# Shaping a nanobody against the helices of KhpA

A lone tyrosine stood out on the helical face of KhpA, a bacterial RNA-binding protein. It was the only aromatic residue at the binding site, among aliphatic side chains and a few polar and charged ones.

The target sequence was: MKALLEYIARNLVDTPEAVRIKERSGRFTITYHLSVAPSETGKVIGRNGRVAKAIRDLMGVAAARQKKRVHVDIE

The starting nanobody was: QLQLVESGGGLVQAGGSMRLSCAASGSYSPYVDGWHRQAPGKQRELVAAIVGRNTGADDSVKGRFTISRDNTKNTVYLQMNSLKVEDTAVYYCARLVLEKDAGLYWGQGTQVTVSS

In silico complex, binder last:
Amino acid sequence: MKALLEYIARNLVDTPEAVRIKERSGRFTITYHLSVAPSETGKVIGRNGRVAKAIRDLMGVAAARQKKRVHVDIE
Amino acid sequence: QLQLVESGGGLVQAGGSMRLSCAASGSYSPYVDGWHRQAPGKQRELVAAIVGRNTGADDSVKGRFTISRDNTKNTVYLQMNSLKVEDTAVYYCARLVLEKDAGLYWGQGTQVTVSS
Repeated sequence: MKALLEYIARNLVDTPEAVRIKERSGRFTITYHLSVAPSETGKVIGRNGRVAKAIRDLMGVAAARQKKRVHVDIE
Repeated sequence: QLQLVESGGGLVQAGGSMRLSCAASGSYSPYVDGWHRQAPGKQRELVAAIVGRNTGADDSVKGRFTISRDNTKNTVYLQMNSLKVEDTAVYYCARLVLEKDAGLYWGQGTQVTVSS
């Protein structure tokens, strides 16, 4: 799951080496803290937050087999 | 305007092989193409995905299932080998679009039934 989010973020931005993901795992939840180069945060959020929503939707489906809630926090 | 149409599903004997196709219509560039499945009474789960040039598969199908994409036909494939009864499910293709009209788009699904 972390690798999936990393590949998505790296393909969205012009400075993929600035992509950082911190994972915080619990029994019932996983939180990913995603950061990108500050000038490119808008690419990850998208107009009206649609990009962020789409990413969260995919990550939520990917986590369903593990019976965990996924939170993606874009910093 | 993005439509995804799966084909290639059906009945197959355990140990057999099957290839699913997902034809995409429309002009949207994909960020992620994926295959998902939903077995009776279970939640939909991601089976395999392509992000850029990188591919990955869920551990339960790794080594047996391979995702690929033919950009000239705007088609995504799932090659399924060494099929098991546990692989029986409705298989959905999905495309994550992160441009205009961003969203996660789904096909209608195709049934794969593996008999022993």

Every structure and binding outcome here came from a model's predictions, and none was measured. Each candidate was built on the best design so far, the incumbent, and compared with it. Numbering runs sequentially along each chain and follows no antibody scheme.

## 1. L98M

We begin in the binder's CDR3, where L98 rested against target L12 and was changed to methionine. Predicted affinity was about the same, and the incumbent stayed. Methionine kept that contact and also reached target V51 and I55, but its flexibility may have offset the extra packing.

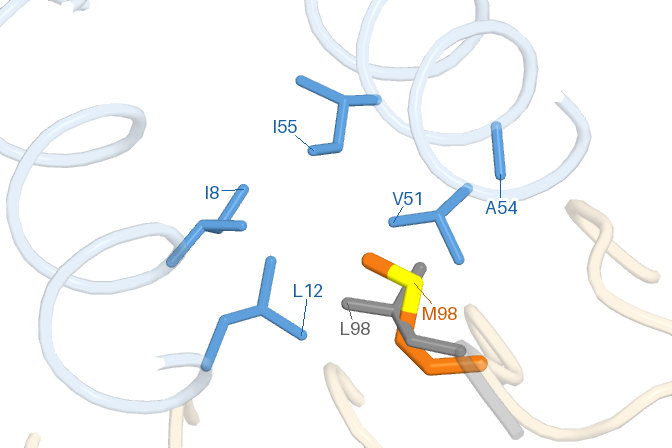
L98M is shown near target L12, V51 and I55, with the old side chain gray, the new one orange and target residues blue. These views use one predicted model apiece and draw its polar contacts as dashes; the text goes by what most predictions agree on, which may be fewer bonds.

## 2. L96W

Also in CDR3, L96 lay against target A54 and L58, and this candidate made it tryptophan. It scored below the incumbent. The model found no reliable placement for the binder, perhaps because the double ring was too bulky for the space.

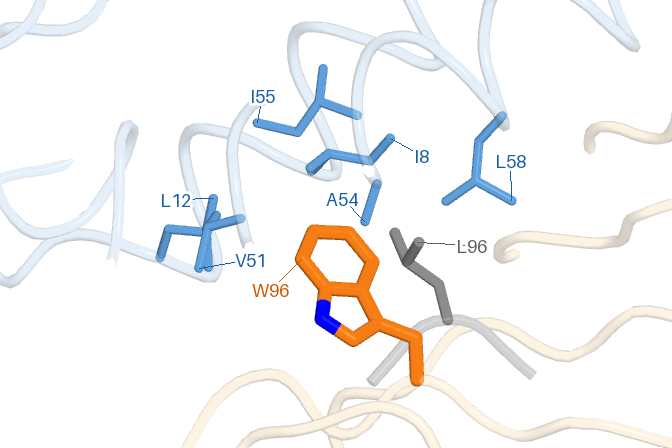
L96W is shown with target residues including A54, I55 and L58.

## 3. L96Y

Tyrosine then replaced the same leucine over target A54 and L58. Predicted affinity decreased, and the binding geometry was uncertain. Both aromatic edits suggested that this patch suited a branched aliphatic side chain better than a rigid ring.

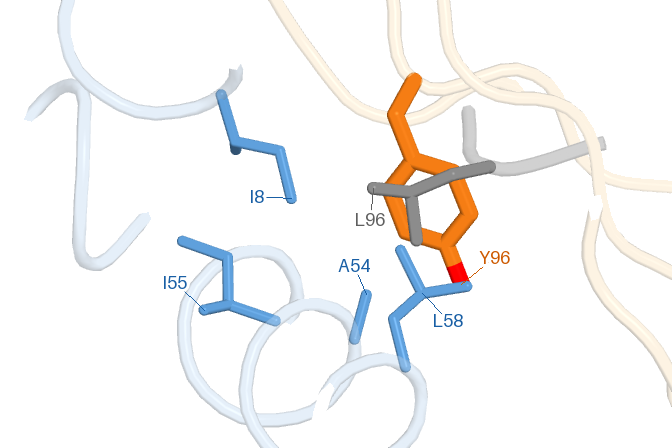
L96Y appears beside target I8, A54, I55 and L58.

## 4. D58N

In CDR2, D58 lay against target R65 and formed a salt bridge with it. Asparagine removed the charge while keeping a similar shape. The candidate scored about level and was not kept. N58 only grazed the arginine, so the bridge seemed dispensable, possibly because binder E45 offered R65 another acidic partner.

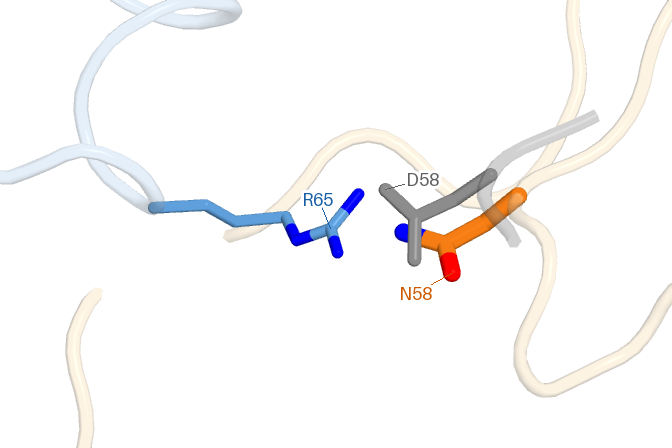
D58N is shown next to target R65.

## 5. G56V

G56, in CDR2, had no lasting contact with the target and became valine. The modelled interaction got much stronger, and this candidate became the incumbent.

V56 settled against target L4 and Y7, the tyrosine we began with. Elsewhere, binder V51 gained contact with target N11, and binder L96 with target I55. Valine probably covered hydrophobic surface that glycine had left open, and its branching may also have steadied the backbone.

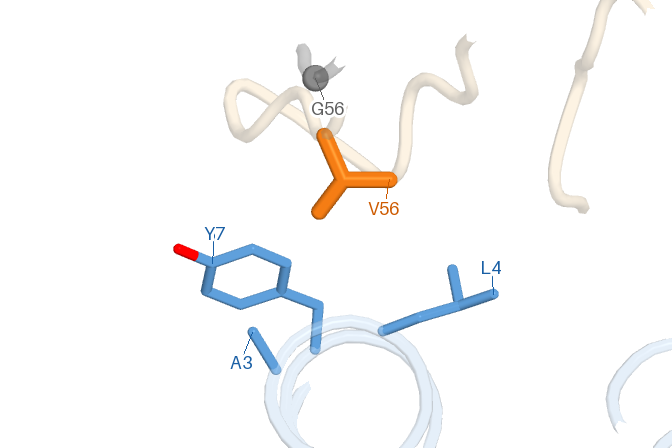
G56V is shown with target A3, L4 and Y7.

## 6. L96S

With V56 carried forward, binder L96 touched target A54, I55 and L58. Here it was shortened to serine. Predicted affinity was far lower, and no dependable pose emerged. A small polar group presumably left the patch uncovered, so leucine had now outscored both larger and smaller replacements.

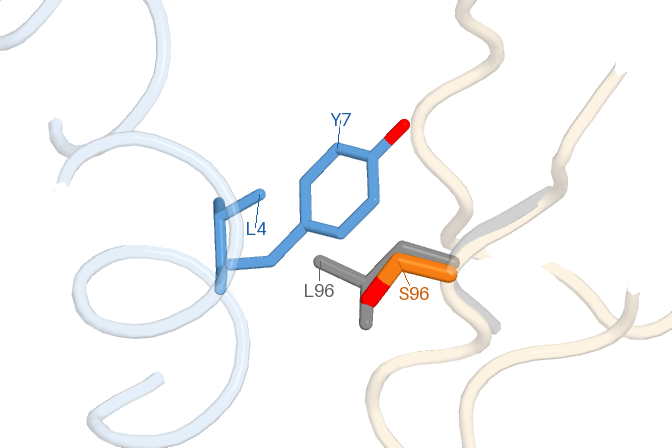
L96S is shown with target L4 and Y7, the old binder laid onto the new pose.

## 7. P30E and D58R

Two edits came together. P30 in CDR1, which brushed target N11 and L12, became glutamate, while binder D58, paired with target R65, became arginine. By the model, this candidate was much less likely to bind. Its placement was unresolved. Repulsion between arginines was a plausible cause, but neither edit was tested alone.

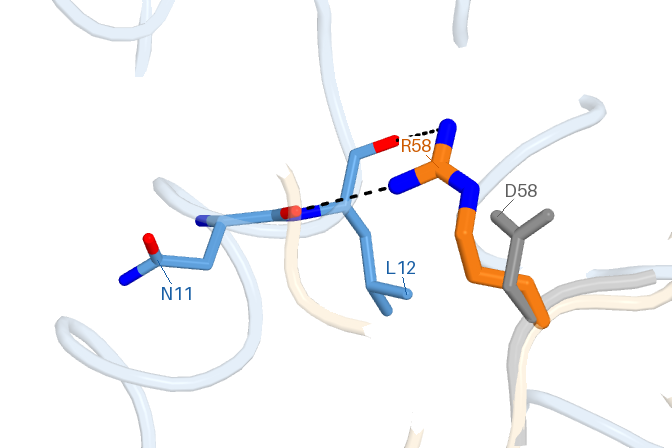
D58R is shown with target N11 and L12, the old binder overlaid on the new pose.

## 8. G103S

G103 in CDR3 made only glancing contact with target A54 and was replaced by serine. The modelled interaction got much weaker, with no trustworthy pose. The loop may have needed glycine's backbone freedom, or lacked room for a side chain.

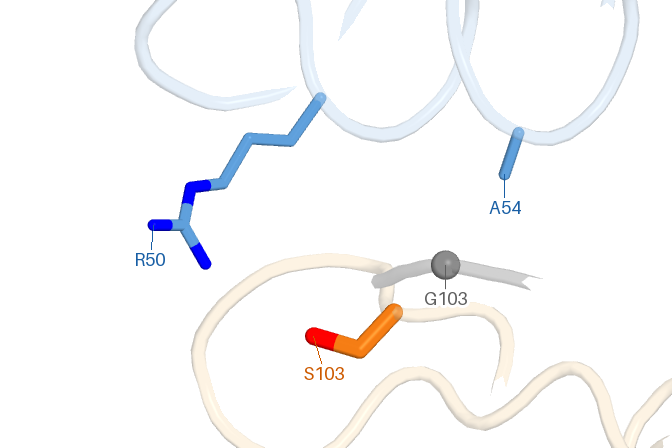
G103S appears with target R50 and A54.

## 9. N54Y and V97I

N54 in CDR2, which leaned on target Y7, became tyrosine, and V97 in CDR3, which skimmed target A54, became isoleucine. The pair scored far below the incumbent, and the model could not place the binder with confidence. Added bulk at either position might have disturbed the fit.

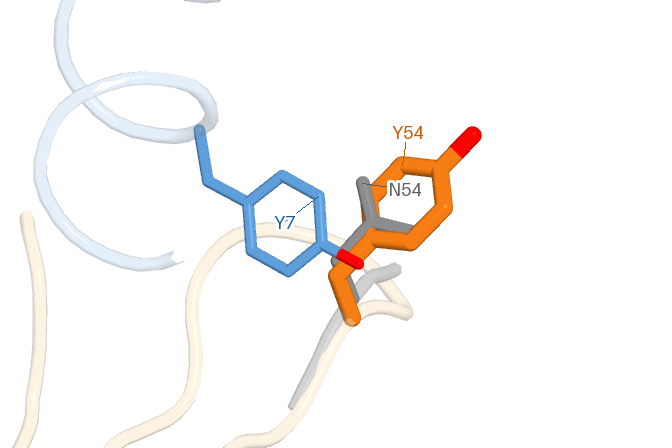
N54Y is shown beside target Y7.

## 10. G103A

Binder G103, at the edge of target A54, was next changed to alanine. Predicted affinity decreased sharply, leaving the pose in doubt. Since even a methyl group was costly, serine's problem had probably been crowding or backbone shape more than polarity.

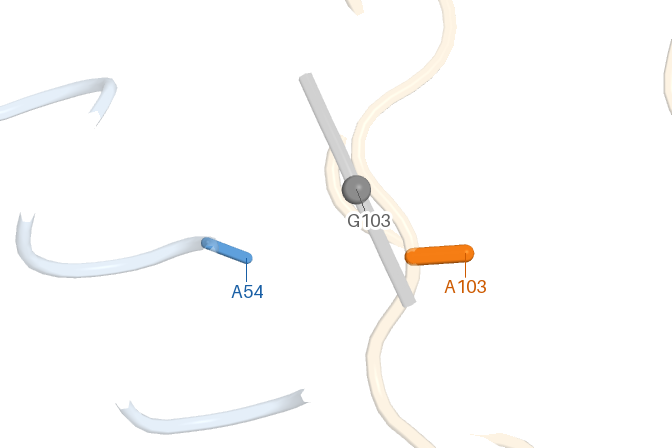
G103A is shown next to target A54.

## 11. V51I

The binder's V51, in CDR2, sat against target Y7, I8 and N11, and isoleucine lengthened it by one carbon. The modelled interaction was essentially unchanged, so valine stayed. I51 met the same residues, suggesting that the extra carbon fitted but added little.

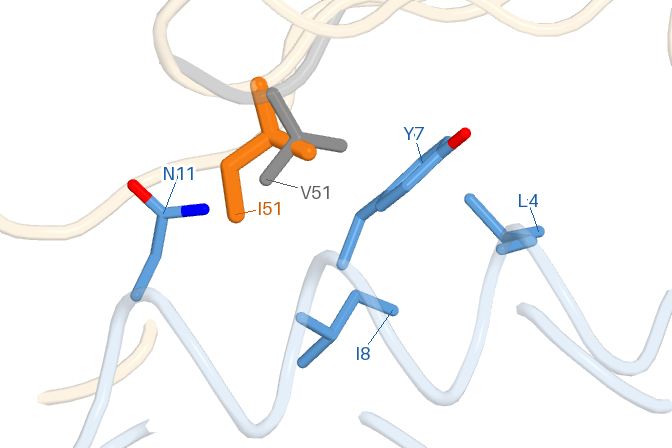
V51I appears among target L4, Y7, I8 and N11.

## 12. L104I

L104 in CDR3 lay across target D57 and L58 and was exchanged for its isomer, isoleucine. Predicted affinity was much lower. There was no reliable pose to explain so large an effect, though branching closer to the backbone may have strained the loop or spoiled its fit.

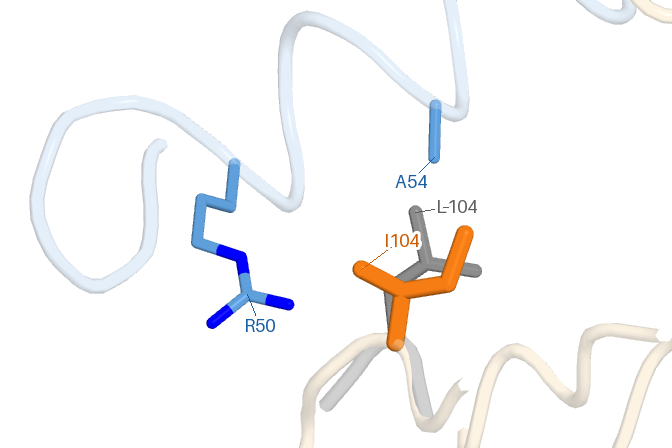
L104I is shown with target R50 and A54, the old binder superimposed on the new pose.

## 13. S29R

S29 in CDR1, with no regular partner on the target, became arginine. The candidate scored on a par with the incumbent, which remained. R29 found no partner either. Binder Y31, V32 and L98 gained contacts with target L12, L58 and V51, respectively, while binder L96 lost target I55 and binder L98 lost target I8. These shifts may have cancelled out.

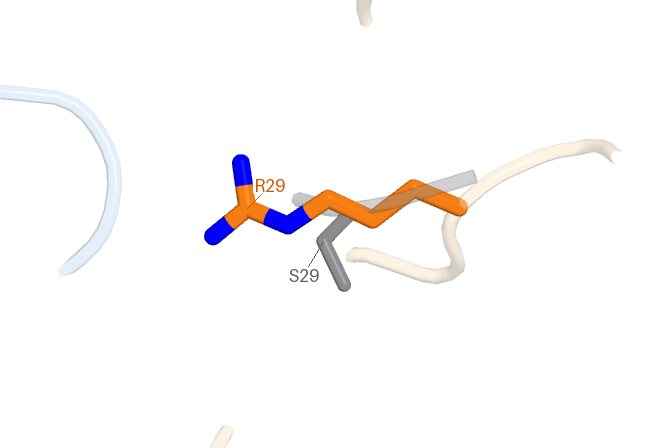
S29R is shown with no target residue close enough to draw.

## 14. P30T

Next door, binder P30 only brushed target N11 and L12, and it was changed to threonine. Predicted affinity increased, and T30 joined V56 in a new incumbent. Threonine made fuller contact with target L12, although binder L98 lost touch with target I8. Removing proline's ring may have let CDR1 settle against the helix.

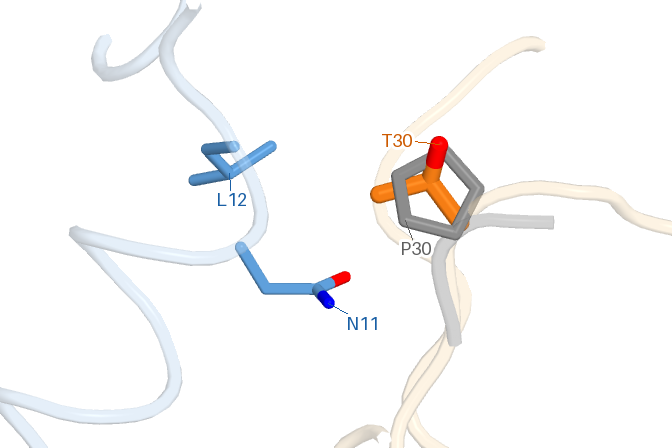
P30T appears beside target N11 and L12.

## 15. D58H and G103K

Histidine replaced binder D58, the salt-bridge partner of target R65, and lysine replaced binder G103, which grazed target A54. The model rated this candidate far less likely to bind and gave no convincing pose. Earlier single edits made the loss of glycine the likelier cause, though histidine could have contributed.

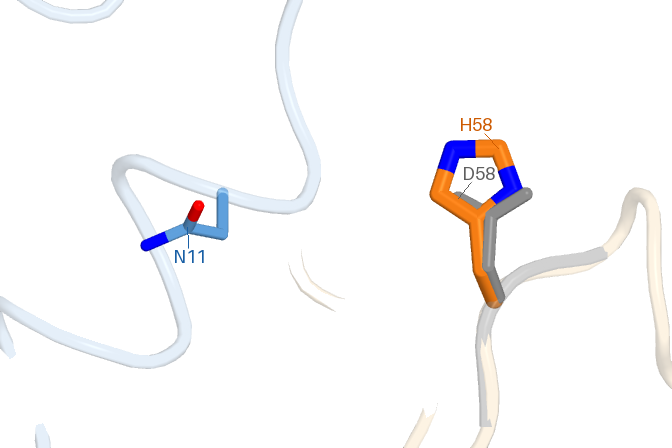
D58H is shown with target N11, the old binder laid onto the new pose.

## 16. A102E and L104I

Within CDR3, A102 touched target R50 and V51 and became glutamate, while L104, on target D57 and L58, became isoleucine. The modelled interaction got far weaker, and the geometry was uncertain. L104I had already been costly alone, so this candidate said little about placing an acid near target R50.

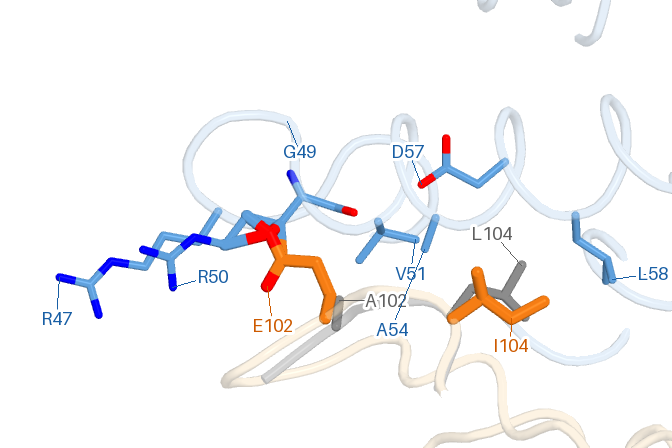
A102E and L104I are shown with target residues including R50, V51, D57 and L58.

## 17. A102Y

Binder A102, tucked against target R50 and V51, was then changed by itself to tyrosine. This candidate scored far below the incumbent and had no well-defined pose. The loop probably ran too close to the helix to admit a large ring.

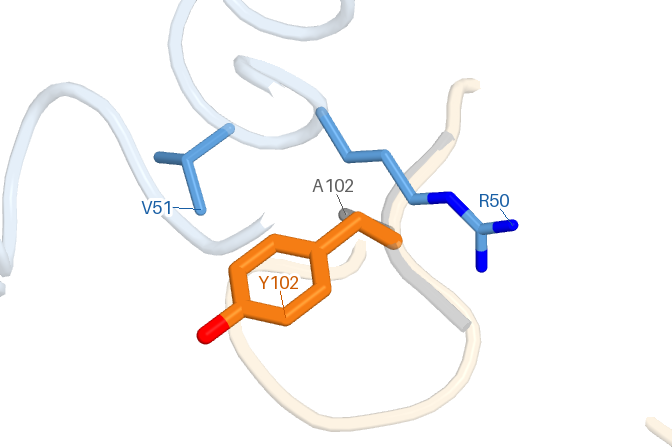
A102Y appears with target R50 and V51.

## 18. T30K and K100D

Binder T30, resting on target L12, became lysine, and K100 in CDR3, which had no persistent target contact, became aspartate. Predicted affinity was higher, and both edits passed into the new incumbent.

K30 formed a hydrogen bond to the backbone of target N11, while D100 remained without a steady partner. Binder L98 regained target I8, and binder E45 lost its packing against target R65 but kept the salt bridge. The hydrogen bond may have helped, as may the altered charge of CDR3, but the two edits were never separated.

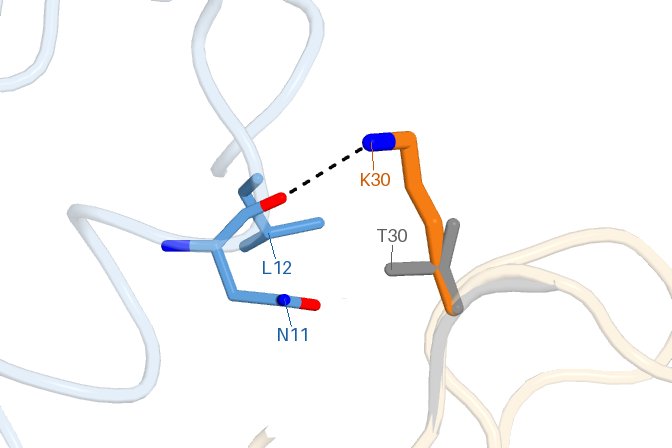
T30K is shown beside target N11 and L12.

## 19. V51W

Binder V51, against target Y7, I8 and N11, was enlarged to tryptophan. Predicted affinity decreased steeply, and the incumbent stayed. W51 touched target L4 and Y7 but no longer I8 or N11. Binder V32 lost target I8, binder H36 lost target V61, and binder R37 moved away from the like charge of target R65. A space that had accepted isoleucine apparently could not take tryptophan without shifting the binder.

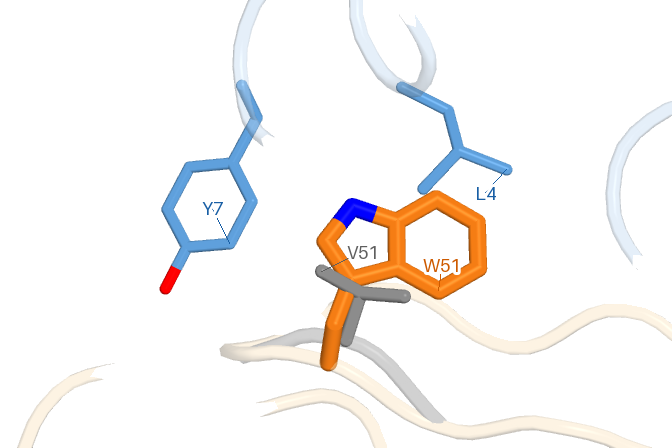
V51W is shown with target L4 and Y7, the old binder overlaid on the new pose.

## The resulting design and what the target wanted

Candidate 18 was the best overall. It differed from the start by P30K, G56V and K100D, its predicted affinity was far higher, and its interface was modelled with confidence.

Its sequence was: QLQLVESGGGLVQAGGSMRLSCAASGSYSKYVDGWHRQAPGKQRELVAAIVGRNTVADDSVKGRFTISRDNTKNTVYLQMNSLKVEDTAVYYCARLVLEDDAGLYWGQGTQVTVSS

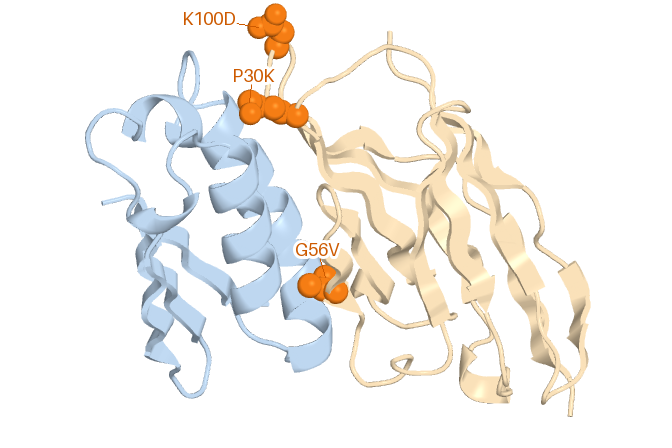
The whole final complex is shown with the target pale blue, the binder pale orange and side chains that differ from the start as orange spheres.

The predictions favored compact hydrophobic side chains around target Y7. Binder V56, the edit with the largest gain, covered target A3, L4 and Y7, and either valine or isoleucine served at binder position 51. At binder position 30, threonine scored above proline, and lysine scored higher still when accompanied by D100.

In CDR3, they favored leucine at 96 over target A54 and L58, leucine at 104 over target D57 and L58, and leucine or methionine at 98, with alanine at 102 and glycine at 103. Framework residues H36, L46 and W106 covered target V61 and A62, though none was varied. Binder E45 and D58 paired with target R65, and neutral asparagine was tolerated at 58.

The predictions argued against aromatic rings at binder positions 51, 96 and 102, serine at 96, isoleucine at 104, and even a small side chain at 103. Above all, they favored covering open hydrophobic surface with a side chain of modest size while preserving the close fit of CDR3.